# Antibody Fv against sporulation protein YabP: binder design notes

## The starting design and how it sits

The target was YabP, a sporulation protein from Eubacteriales; the chain used may be one domain of it. The binder was an antibody Fv, one heavy and one light variable domain. Every structure and binding outcome on this page was computed by a model; none was measured. Residues are numbered sequentially along each chain, not by an antibody scheme.

Target: MIHITQRAHMSLTGLEKVISMEPELVEVETTADHLAIKGQNLHAEKLDMEKGELQLTGTIQGMLYSDKKGKKKAAAIAKRLFR

Starting binder: VH: EVQLQQSGPELVKPGASVKMSCKASGYSFTGDFMHWVKQKPGQGLEWIGYIILNSGYTKYNEKFKGKATLTSDKSSSTAYMELSSLTSEDSAVYYCARGVDLEYWGQGTLVTVSA VL: DIVMTQSPATLSVTPGDRVSLSCRASQSVFDMLHWYRQKSHESPRLLIKYATKLESGIPSRFSGSGSGSDFTLSINSVEPEDVGVYYCQNALSSPKTFGSGTKLEIK

Modelled complex:
Amino acid sequence: MIHITQRAHMSLTGLEKVISMEPELVEVETTADHLAIKGQNLHAEKLDMEKGELQLTGTIQGMLYSDKKGKKKAAAIAKRLFR
Amino acid sequence: EVQLQQSGPELVKPGASVKMSCKASGYSFTGDFMHWVKQKPGQGLEWIGYIILNSGYTKYNEKFKGKATLTSDKSSSTAYMELSSLTSEDSAVYYCARGVDLEYWGQGTLVTVSA
Amino acid sequence: DIVMTQSPATLSVTPGDRVSLSCRASQSVFDMLHWYRQKSHESPRLLIKYATKLESGIPSRFSGSGSGSDFTLSINSVEPEDVGVYYCQNALSSPKTFGSGTKLEIK
């Protein structure tokens, strides 16, 4: 589940893996999805791998979802976000 | 089964450049990240940066910007690191490590900078 | 940059001892912390990821605990094969810095 507010606060559950946590790119895997988030000054306010929880703040500029079974690799997603 | 084979040891003169390789075989579910790590003799580990093999996207430790250049050849599943303007401070073993969480490590490439 | 501070620098023990190795991050990494062991003349090996998750093939005498900025690697009964240098690593964000290491020796 993903919640986003106008202040660019994102809450995410079902987190299984953190692929990248950079100020300009956050990439994660959930139970169902591969999610890439492009932004500025992105940082975690809360991250708990046991509970599968992430609270992310910053300026969100773009997001790309893919199904994990047909998912694009992190390389392909990063390329599309950093043109 | 993931395996990483690094190029052999290098003996080079100060001021020269060196380019080493890291060839990946086997499939990795953790993605195409290849990290590079420096270890001077008798010292700890320093993270240099990573390259995403398929796209060529790189992220560097600021300390190594201008010293290290990471490239890749996705057709051969090989990552490269070039070190420029070598000094004695660059004498070290350089490891490649594959995976988002550095799950798989190569055997290391010894670089010795000697006049 | 997140500075990873490990203590002690060297730990000399007798086989069978319970030992604890400390790692402190200069700012929170939540549970995004990895532990590695490097035996003499070998590449580092990932032991524990996400502070507590034991990697496949690592003996159950190894365990990890902590979150935020304070972390511990424990070996509940040290064996001679455990000799080596143990590193913690910031796994949260770049630069993914390592600690200075704790050398584990047998007396």

In the starting pose, the light chain covered two stretches of the target. Light Phe30 lay along target Ala44 to Leu47, light Met32 touched target Val18, Leu47 and Met49, and light Tyr50 also rested on Met49. Light Ser94 hydrogen-bonded to target Glu22 through both its side chain and its backbone. On the heavy side, Phe33 and Val100 met target Ile19, Tyr57 reached target Phe82, and Lys59 formed a salt bridge with target Glu24. Light Asp31 hydrogen-bonded to the backbone of target Met49, although it sat close to another acid, target Asp48.

Each trial below was built on the template, meaning the best-ranked design at that point.

## Light CDR-L1 along Ala44 to Leu47

**Trial 1.** According to the prediction, the light p.Phe30Arg variant bound the target worse than the template, which was kept. Phe30 had been lying against target Ala44, Glu45, Lys46 and Leu47. The arginine could not be placed reliably there. A likely reason is that a charged chain replaced an aromatic ring on a partly greasy surface that also carries a lysine.

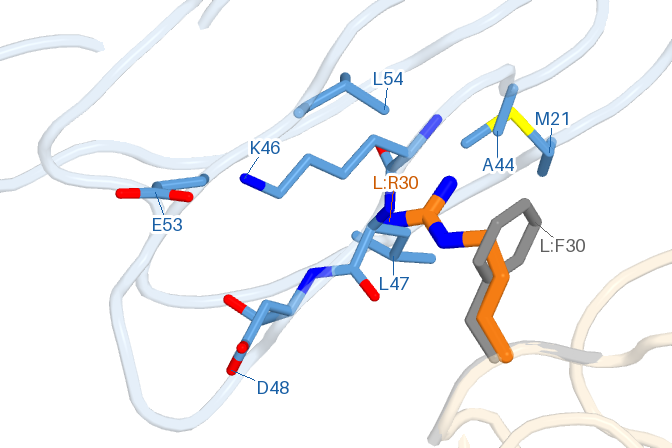
Light p.Phe30Arg, laid onto the earlier design's pose, with the old side chain in gray, the new one in orange and target residues, including Ala44, Lys46 and Leu47, in blue. Dashes in these pictures mark polar contacts in a single prediction; a bond that most other predictions lack is treated as absent in the text.

**Trial 2.** Variant light p.Phe30Leu/p.Ser93Arg, scored against the target, showed a predicted loss in affinity, and the template stayed. Leucine is greasy but has no ring, and neither new side chain was placed with confidence. Ser93, in CDR-L3, had only grazed target Met21 and Glu22. The smaller surface of leucine may have mattered, but the two mutations were not separated.

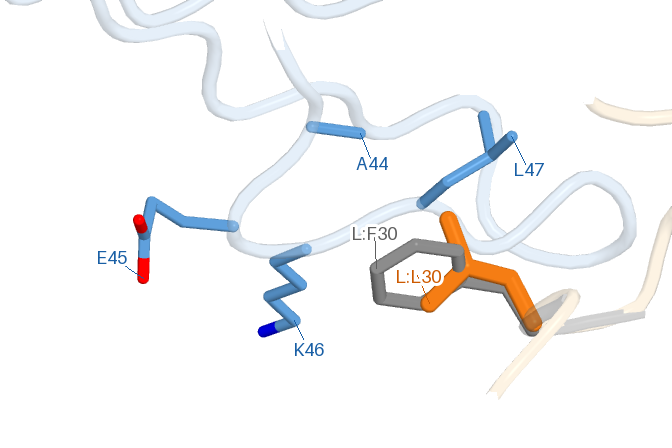
Light p.Phe30Leu, laid onto the earlier design's pose, near target Ala44, Glu45, Lys46 and Leu47.

## Light CDR-L2 and the middle of the interface

**Trial 3.** A change was made to the binder: light p.Tyr50Asp. The predicted outcome for binding was an improvement, and the variant became the template. In CDR-L2, Tyr50 had rested on target Met49, which the shorter aspartate only brushed. Elsewhere, heavy Tyr50 gained a hydrogen bond to target Glu22 and heavy Tyr57 one to target Glu24. Those new bonds may account for the gain, since the mutated position itself lost contact.

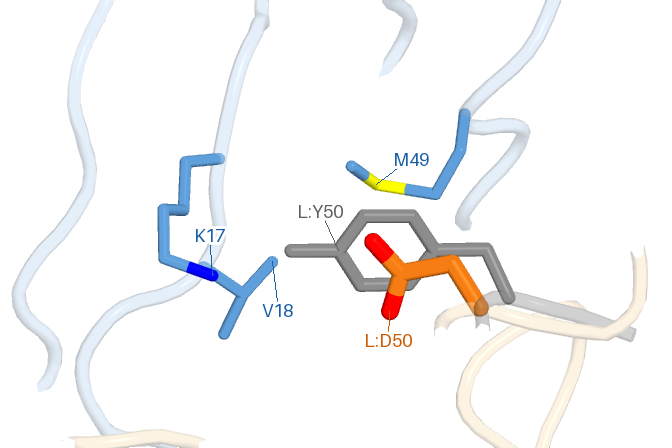
Light p.Tyr50Asp, with target Lys17, Val18 and Met49.

**Trial 4.** Consider heavy p.Gly31Asp with light p.Met32Leu. Relative to the template, the predicted affinity was raised, and the pair was carried forward. Light Leu32 kept the contacts of Met32 with target Val18, Leu47 and Met49. Heavy residue 31, in CDR-H1, had no steady contact before or after. The contacts therefore do not explain the gain, and neither mutation can be credited alone.

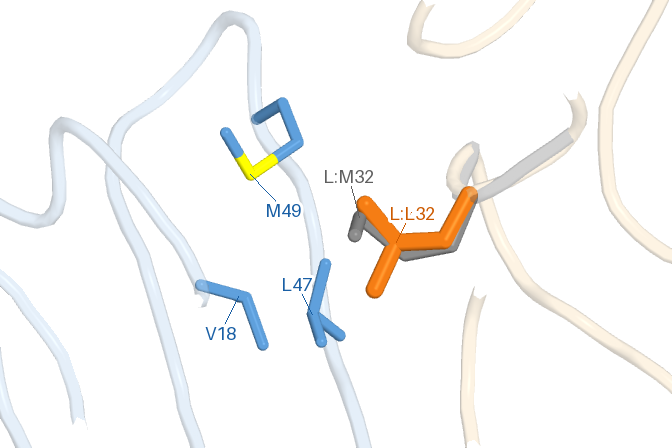
Light p.Met32Leu, with the old binder laid onto the new pose, beside target Val18, Leu47 and Met49.

## Heavy CDR-H2 and the light-chain loops

**Trial 5.** Binding of this binder to the target, given heavy p.Ser55Glu with light p.Phe30Ile, was predicted to drop sharply, so the template did not change. Heavy Ser55 had rested on target Lys79, and light Phe30 on its usual strand. Neither replacement was placed reliably. Glutamate could in principle have paired with the lysine, but no such contact appeared. Loss of the aromatic ring may have contributed; the pair leaves the shares unknown.

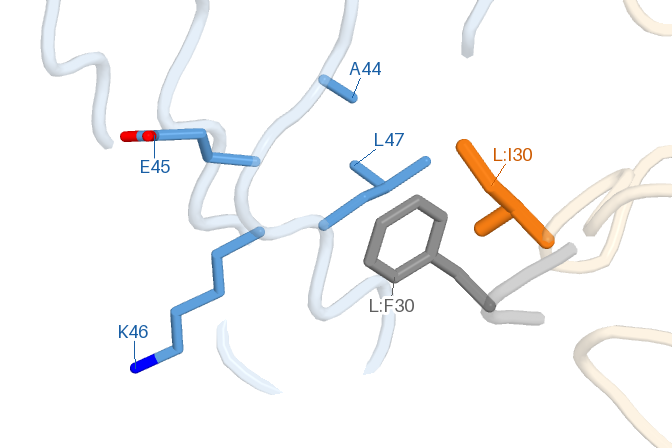
Light p.Phe30Ile, near target Ala44, Glu45, Lys46 and Leu47.

**Trial 6.** Light p.Phe30Ser/p.Ala91Gly rendered the binder far less potent at binding the target, by prediction, and it was set aside. Serine is small and polar, a poor stand-in for the broad ring of Phe30, and its position was uncertain. Ala91, in CDR-L3, had made no steady target contact, and the glycine was also poorly placed. The combined loss cannot be divided between them.

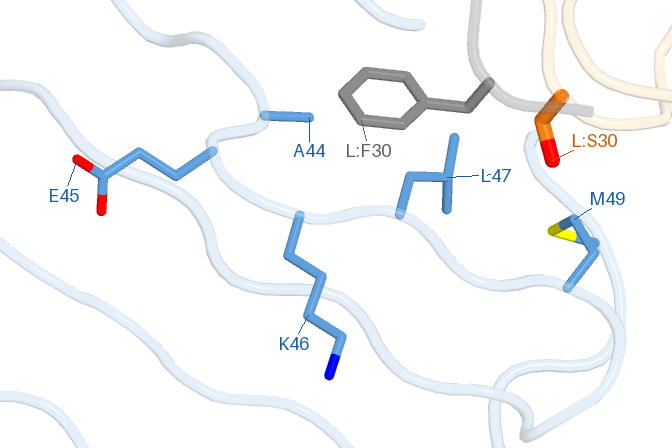
Light p.Phe30Ser, with target Ala44, Glu45, Lys46, Leu47 and Met49.

**Trial 7.** According to the prediction, the heavy p.Ile52Glu variant bound the target worse than the template, which remained in place. Ile52, in CDR-H2, had only skimmed target Ala78, and Glu52 made no steady contact. Heavy Asp101 also lost its salt bridge with target Lys17. One plausible reason is that a charged side chain gained no partner beside alanine.

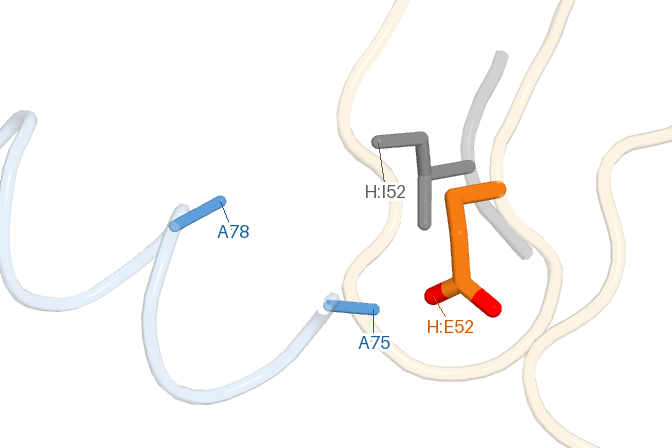
Heavy p.Ile52Glu, with target Ala75 and Ala78.

**Trial 8.** Variant light p.Leu32Ile, scored against the target, showed a predicted gain in affinity and became the template. The isoleucine touched the same target residues as leucine: Val18, Leu47 and Met49. Nearby, light Asp50 formed a salt bridge with target Lys17, while heavy Val100 lost its contact with that lysine. The new pairing of opposite charges may have helped.

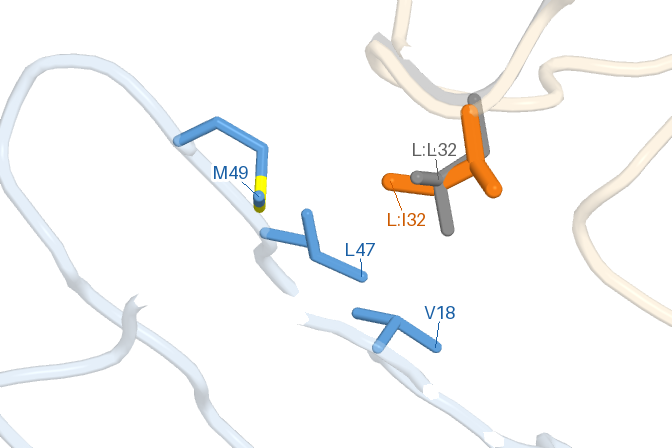
Light p.Leu32Ile, beside target Val18, Leu47 and Met49.

## Light CDR-L3 and heavy CDR-H1 across the strand

**Trial 9.** A change was made to the binder: light p.Ser94Ala. The predicted outcome for binding was a steep decline, and the template was retained. The side chain of Ser94 had hydrogen-bonded to target Glu22. Alanine has no hydroxyl, so only a backbone hydrogen bond to Glu22 was left. Heavy Tyr50 lost its own bond to the same glutamate. Fewer polar partners for this acid probably explain much of the drop.

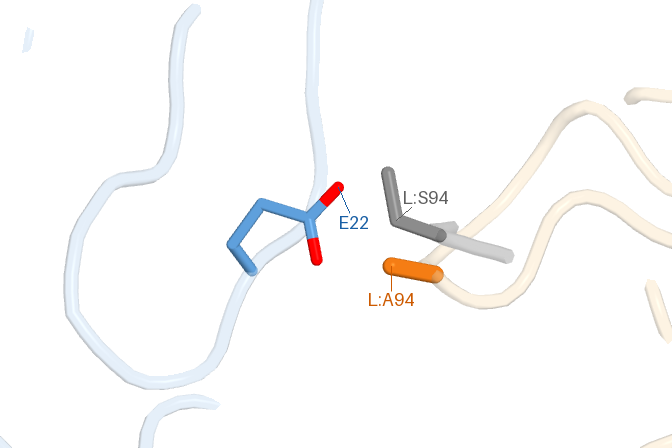
Light p.Ser94Ala, with target Glu22.

**Trial 10.** Consider heavy p.Phe33Val. Relative to the template, the predicted affinity was much lowered, and the mutation was not kept. Phe33, in CDR-H1, had been pressed against target Ile19, which the smaller valine scarcely reached. Salt bridges to target Lys17 from heavy Asp101 and light Asp50 also disappeared. The likely root is the loss of a large aromatic side chain from a greasy contact.

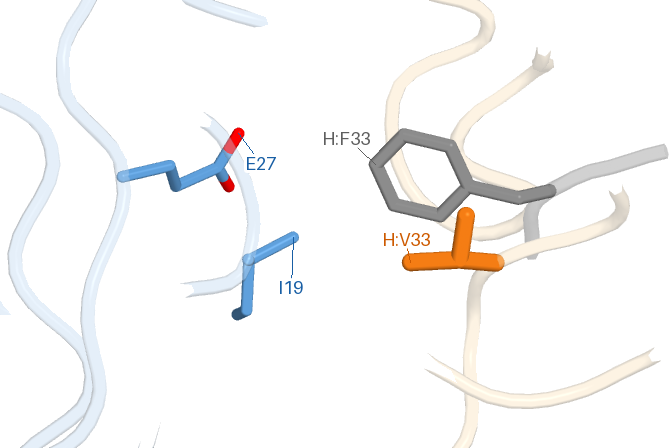
Heavy p.Phe33Val, with target Ile19 and Glu27.

## Heavy CDR-H2 with light CDR-L1

**Trial 11.** Binding of this binder to the target, given heavy p.Tyr57Phe with light p.Ile32Leu, was predicted to drop, and the template held. Phenylalanine lacks the hydroxyl of tyrosine, and the hydrogen bond from heavy residue 57 to target Glu24 was gone. Light Leu32 kept the contacts of Ile32, but light Asp50 lost its salt bridge with target Lys17. Lost polar contacts may explain the result, though not which mutation cost more.

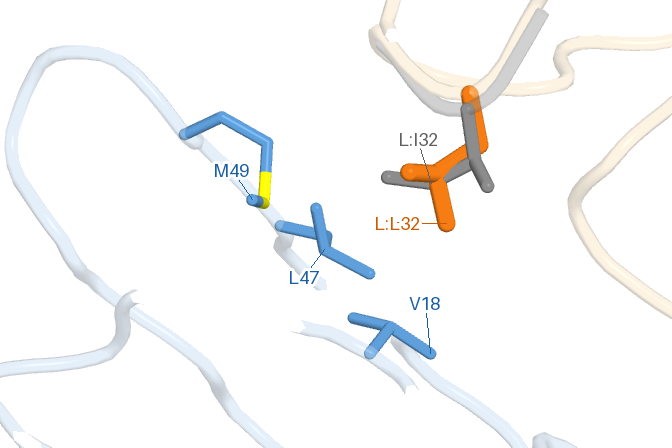
Light p.Ile32Leu, beside target Val18, Leu47 and Met49.

**Trial 12.** Light p.Phe30Leu/p.Asp31Thr rendered the binder far less potent at binding the target, by prediction, and the template was unchanged. Asp31 had hydrogen-bonded through its side chain to the backbone of target Met49, despite its closeness to target Asp48. Threonine removed that like-charge clash, yet neither new residue was placed confidently. Losing both the ring and the bond may have hurt; the shares remain unknown.

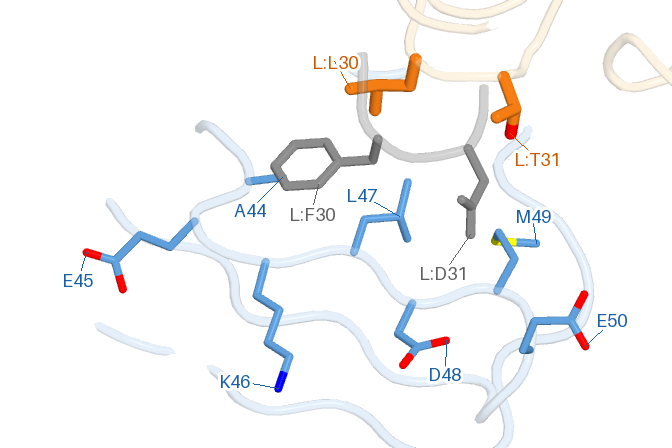
Light p.Phe30Leu/p.Asp31Thr, with target residues from Ala44 to Glu50.

## Heavy CDR-H1 and the lysine loop

**Trial 13.** According to the prediction, the heavy p.Phe29Tyr/p.Thr30Ile variant bound the target about as well as the template, which was kept. Neither original residue had touched the target steadily. Ile30 now lay against target Lys71, and Tyr29 glanced off it. Extra contact with a mobile, charged lysine may be worth little.

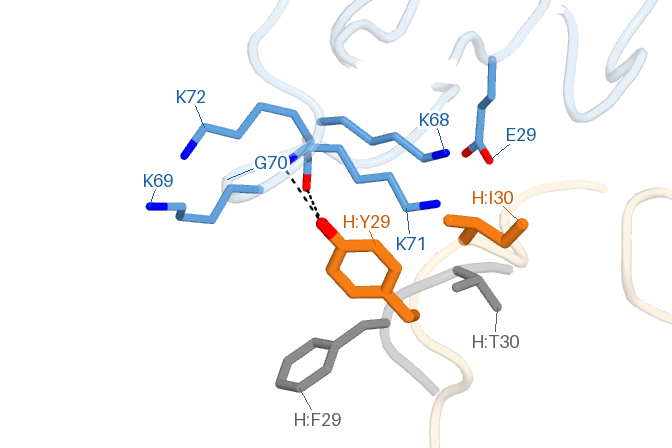
Heavy p.Phe29Tyr/p.Thr30Ile, with target Glu29 and the stretch from Lys68 to Lys72.

**Trial 14.** Variant heavy p.Phe29Tyr with light p.Ser94Arg, scored against the target, showed a predicted loss in affinity, so the template stood. Arg94 formed salt bridges with target Glu22 and Glu27 and a hydrogen bond to target Ser20. However, the whole pose shifted, and heavy Tyr50 and Tyr57 lost their hydrogen bonds to target Glu22 and Glu24. The larger arginine may have been paid for by those losses. Tyr29 made no steady contact.

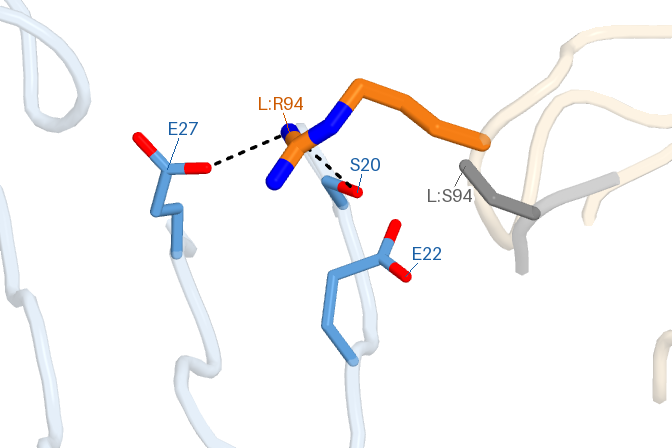
Light p.Ser94Arg, with target Ser20, Glu22 and Glu27.

## Heavy CDR-H2 and light CDR-L2

**Trial 15.** A change was made to the binder: heavy p.Ile52Glu, this time on the newer template. The predicted outcome for binding was a decline, and the template stayed. Both Ile52 and Glu52 rested on target Ala75, and a few contacts were gained elsewhere. The contact list does not show the cost; a charge set against alanine is one possible reason.

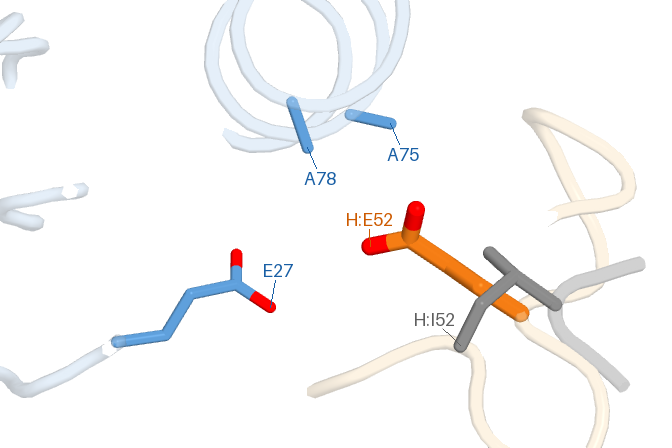
Heavy p.Ile52Glu, with target Glu27, Ala75 and Ala78.

**Trial 16.** Consider heavy p.Ile52Glu with light p.Asp50Tyr. Relative to the template, the predicted affinity was raised, and the pair became the new template. Light Tyr50 hydrogen-bonded through its side chain to the backbone of target Val18 and covered Met49. The pose shifted, and heavy Glu103 formed a salt bridge with target Lys17, replacing the one lost with light Asp50. Glu52 alone had lowered binding on this same background, so the gain depended on Tyr50, probably through its larger, aromatic contact. Tyr50 was not tried here without Glu52.

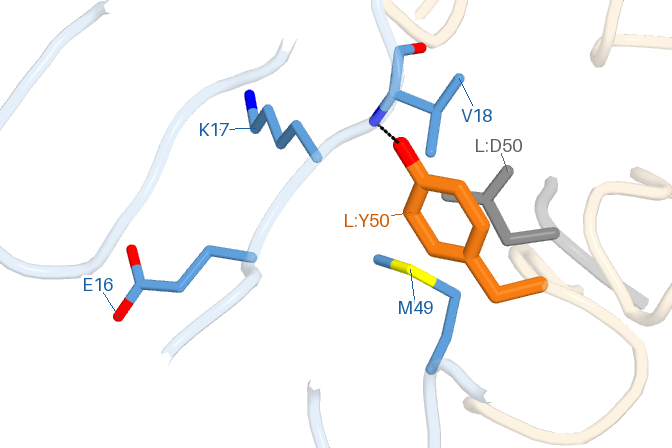
Light p.Asp50Tyr, with target Glu16, Lys17, Val18 and Met49.

## Light CDR-L1, residue 30 alone

**Trial 17.** Binding of this binder to the target, given light p.Phe30Ser, was predicted to drop, and the template was kept. Phe30 had touched target Ala44, Lys46 and Leu47; Ser30 reached only Leu47. With no second mutation present, the loss belongs to this position, and the much smaller side chain is the likely reason.

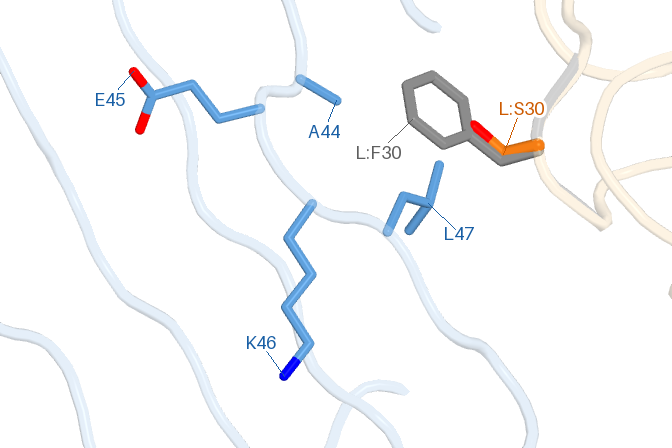
Light p.Phe30Ser, with target Ala44, Glu45, Lys46 and Leu47.

## The finished design

The best design was the one from trial 16, predicted to bind far better than the start. It differed from the start by heavy p.Gly31Asp/p.Ile52Glu and light p.Met32Ile. Light residue 50 had returned to tyrosine.

Final binder: VH: EVQLQQSGPELVKPGASVKMSCKASGYSFTDDFMHWVKQKPGQGLEWIGYIELNSGYTKYNEKFKGKATLTSDKSSSTAYMELSSLTSEDSAVYYCARGVDLEYWGQGTLVTVSA VL: DIVMTQSPATLSVTPGDRVSLSCRASQSVFDILHWYRQKSHESPRLLIKYATKLESGIPSRFSGSGSGSDFTLSINSVEPEDVGVYYCQNALSSPKTFGSGTKLEIK

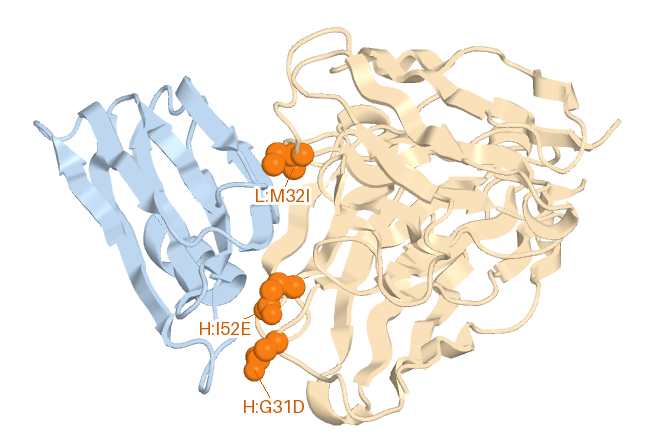
The whole final complex, with the target in pale blue, the binder in pale orange and the side chains that differ from the start as orange spheres.

## What this target wants from a binder

The predictions favor a large aromatic side chain at light position 30, against target Ala44, Lys46 and Leu47. Arginine and serine each lowered predicted binding alone, and leucine and isoleucine did so in company. Heavy position 33 likewise favors phenylalanine over valine against target Ile19.

Light position 32 wants a greasy side chain between target Val18, Leu47 and Met49. Isoleucine ranked above leucine when tested alone; leucine's advantage over methionine came alongside another mutation.

Light position 94 favors serine, small and able to hydrogen-bond to target Glu22. Alanine lost the side-chain bond. Arginine added salt bridges but still ranked worse, in a pair that also shifted the pose. Keeping light Asp31, which bonds to the backbone of target Met49, looks prudent, although its replacement was tested only together with a change at Phe30.

Light position 50 depends on its surroundings. Aspartate was favored early, while tyrosine was favored later, beside heavy Glu52. Heavy Glu52 should not be added by itself: it lowered predicted binding twice alone and was accepted only with light Tyr50. An acid near target Lys17, such as heavy Glu103 in the final pose, is a sensible feature to keep.

Finally, new contacts are not a goal in themselves. Touching target Lys71 from heavy CDR-H1 changed little, and new salt bridges from light Arg94 did not prevent a predicted loss.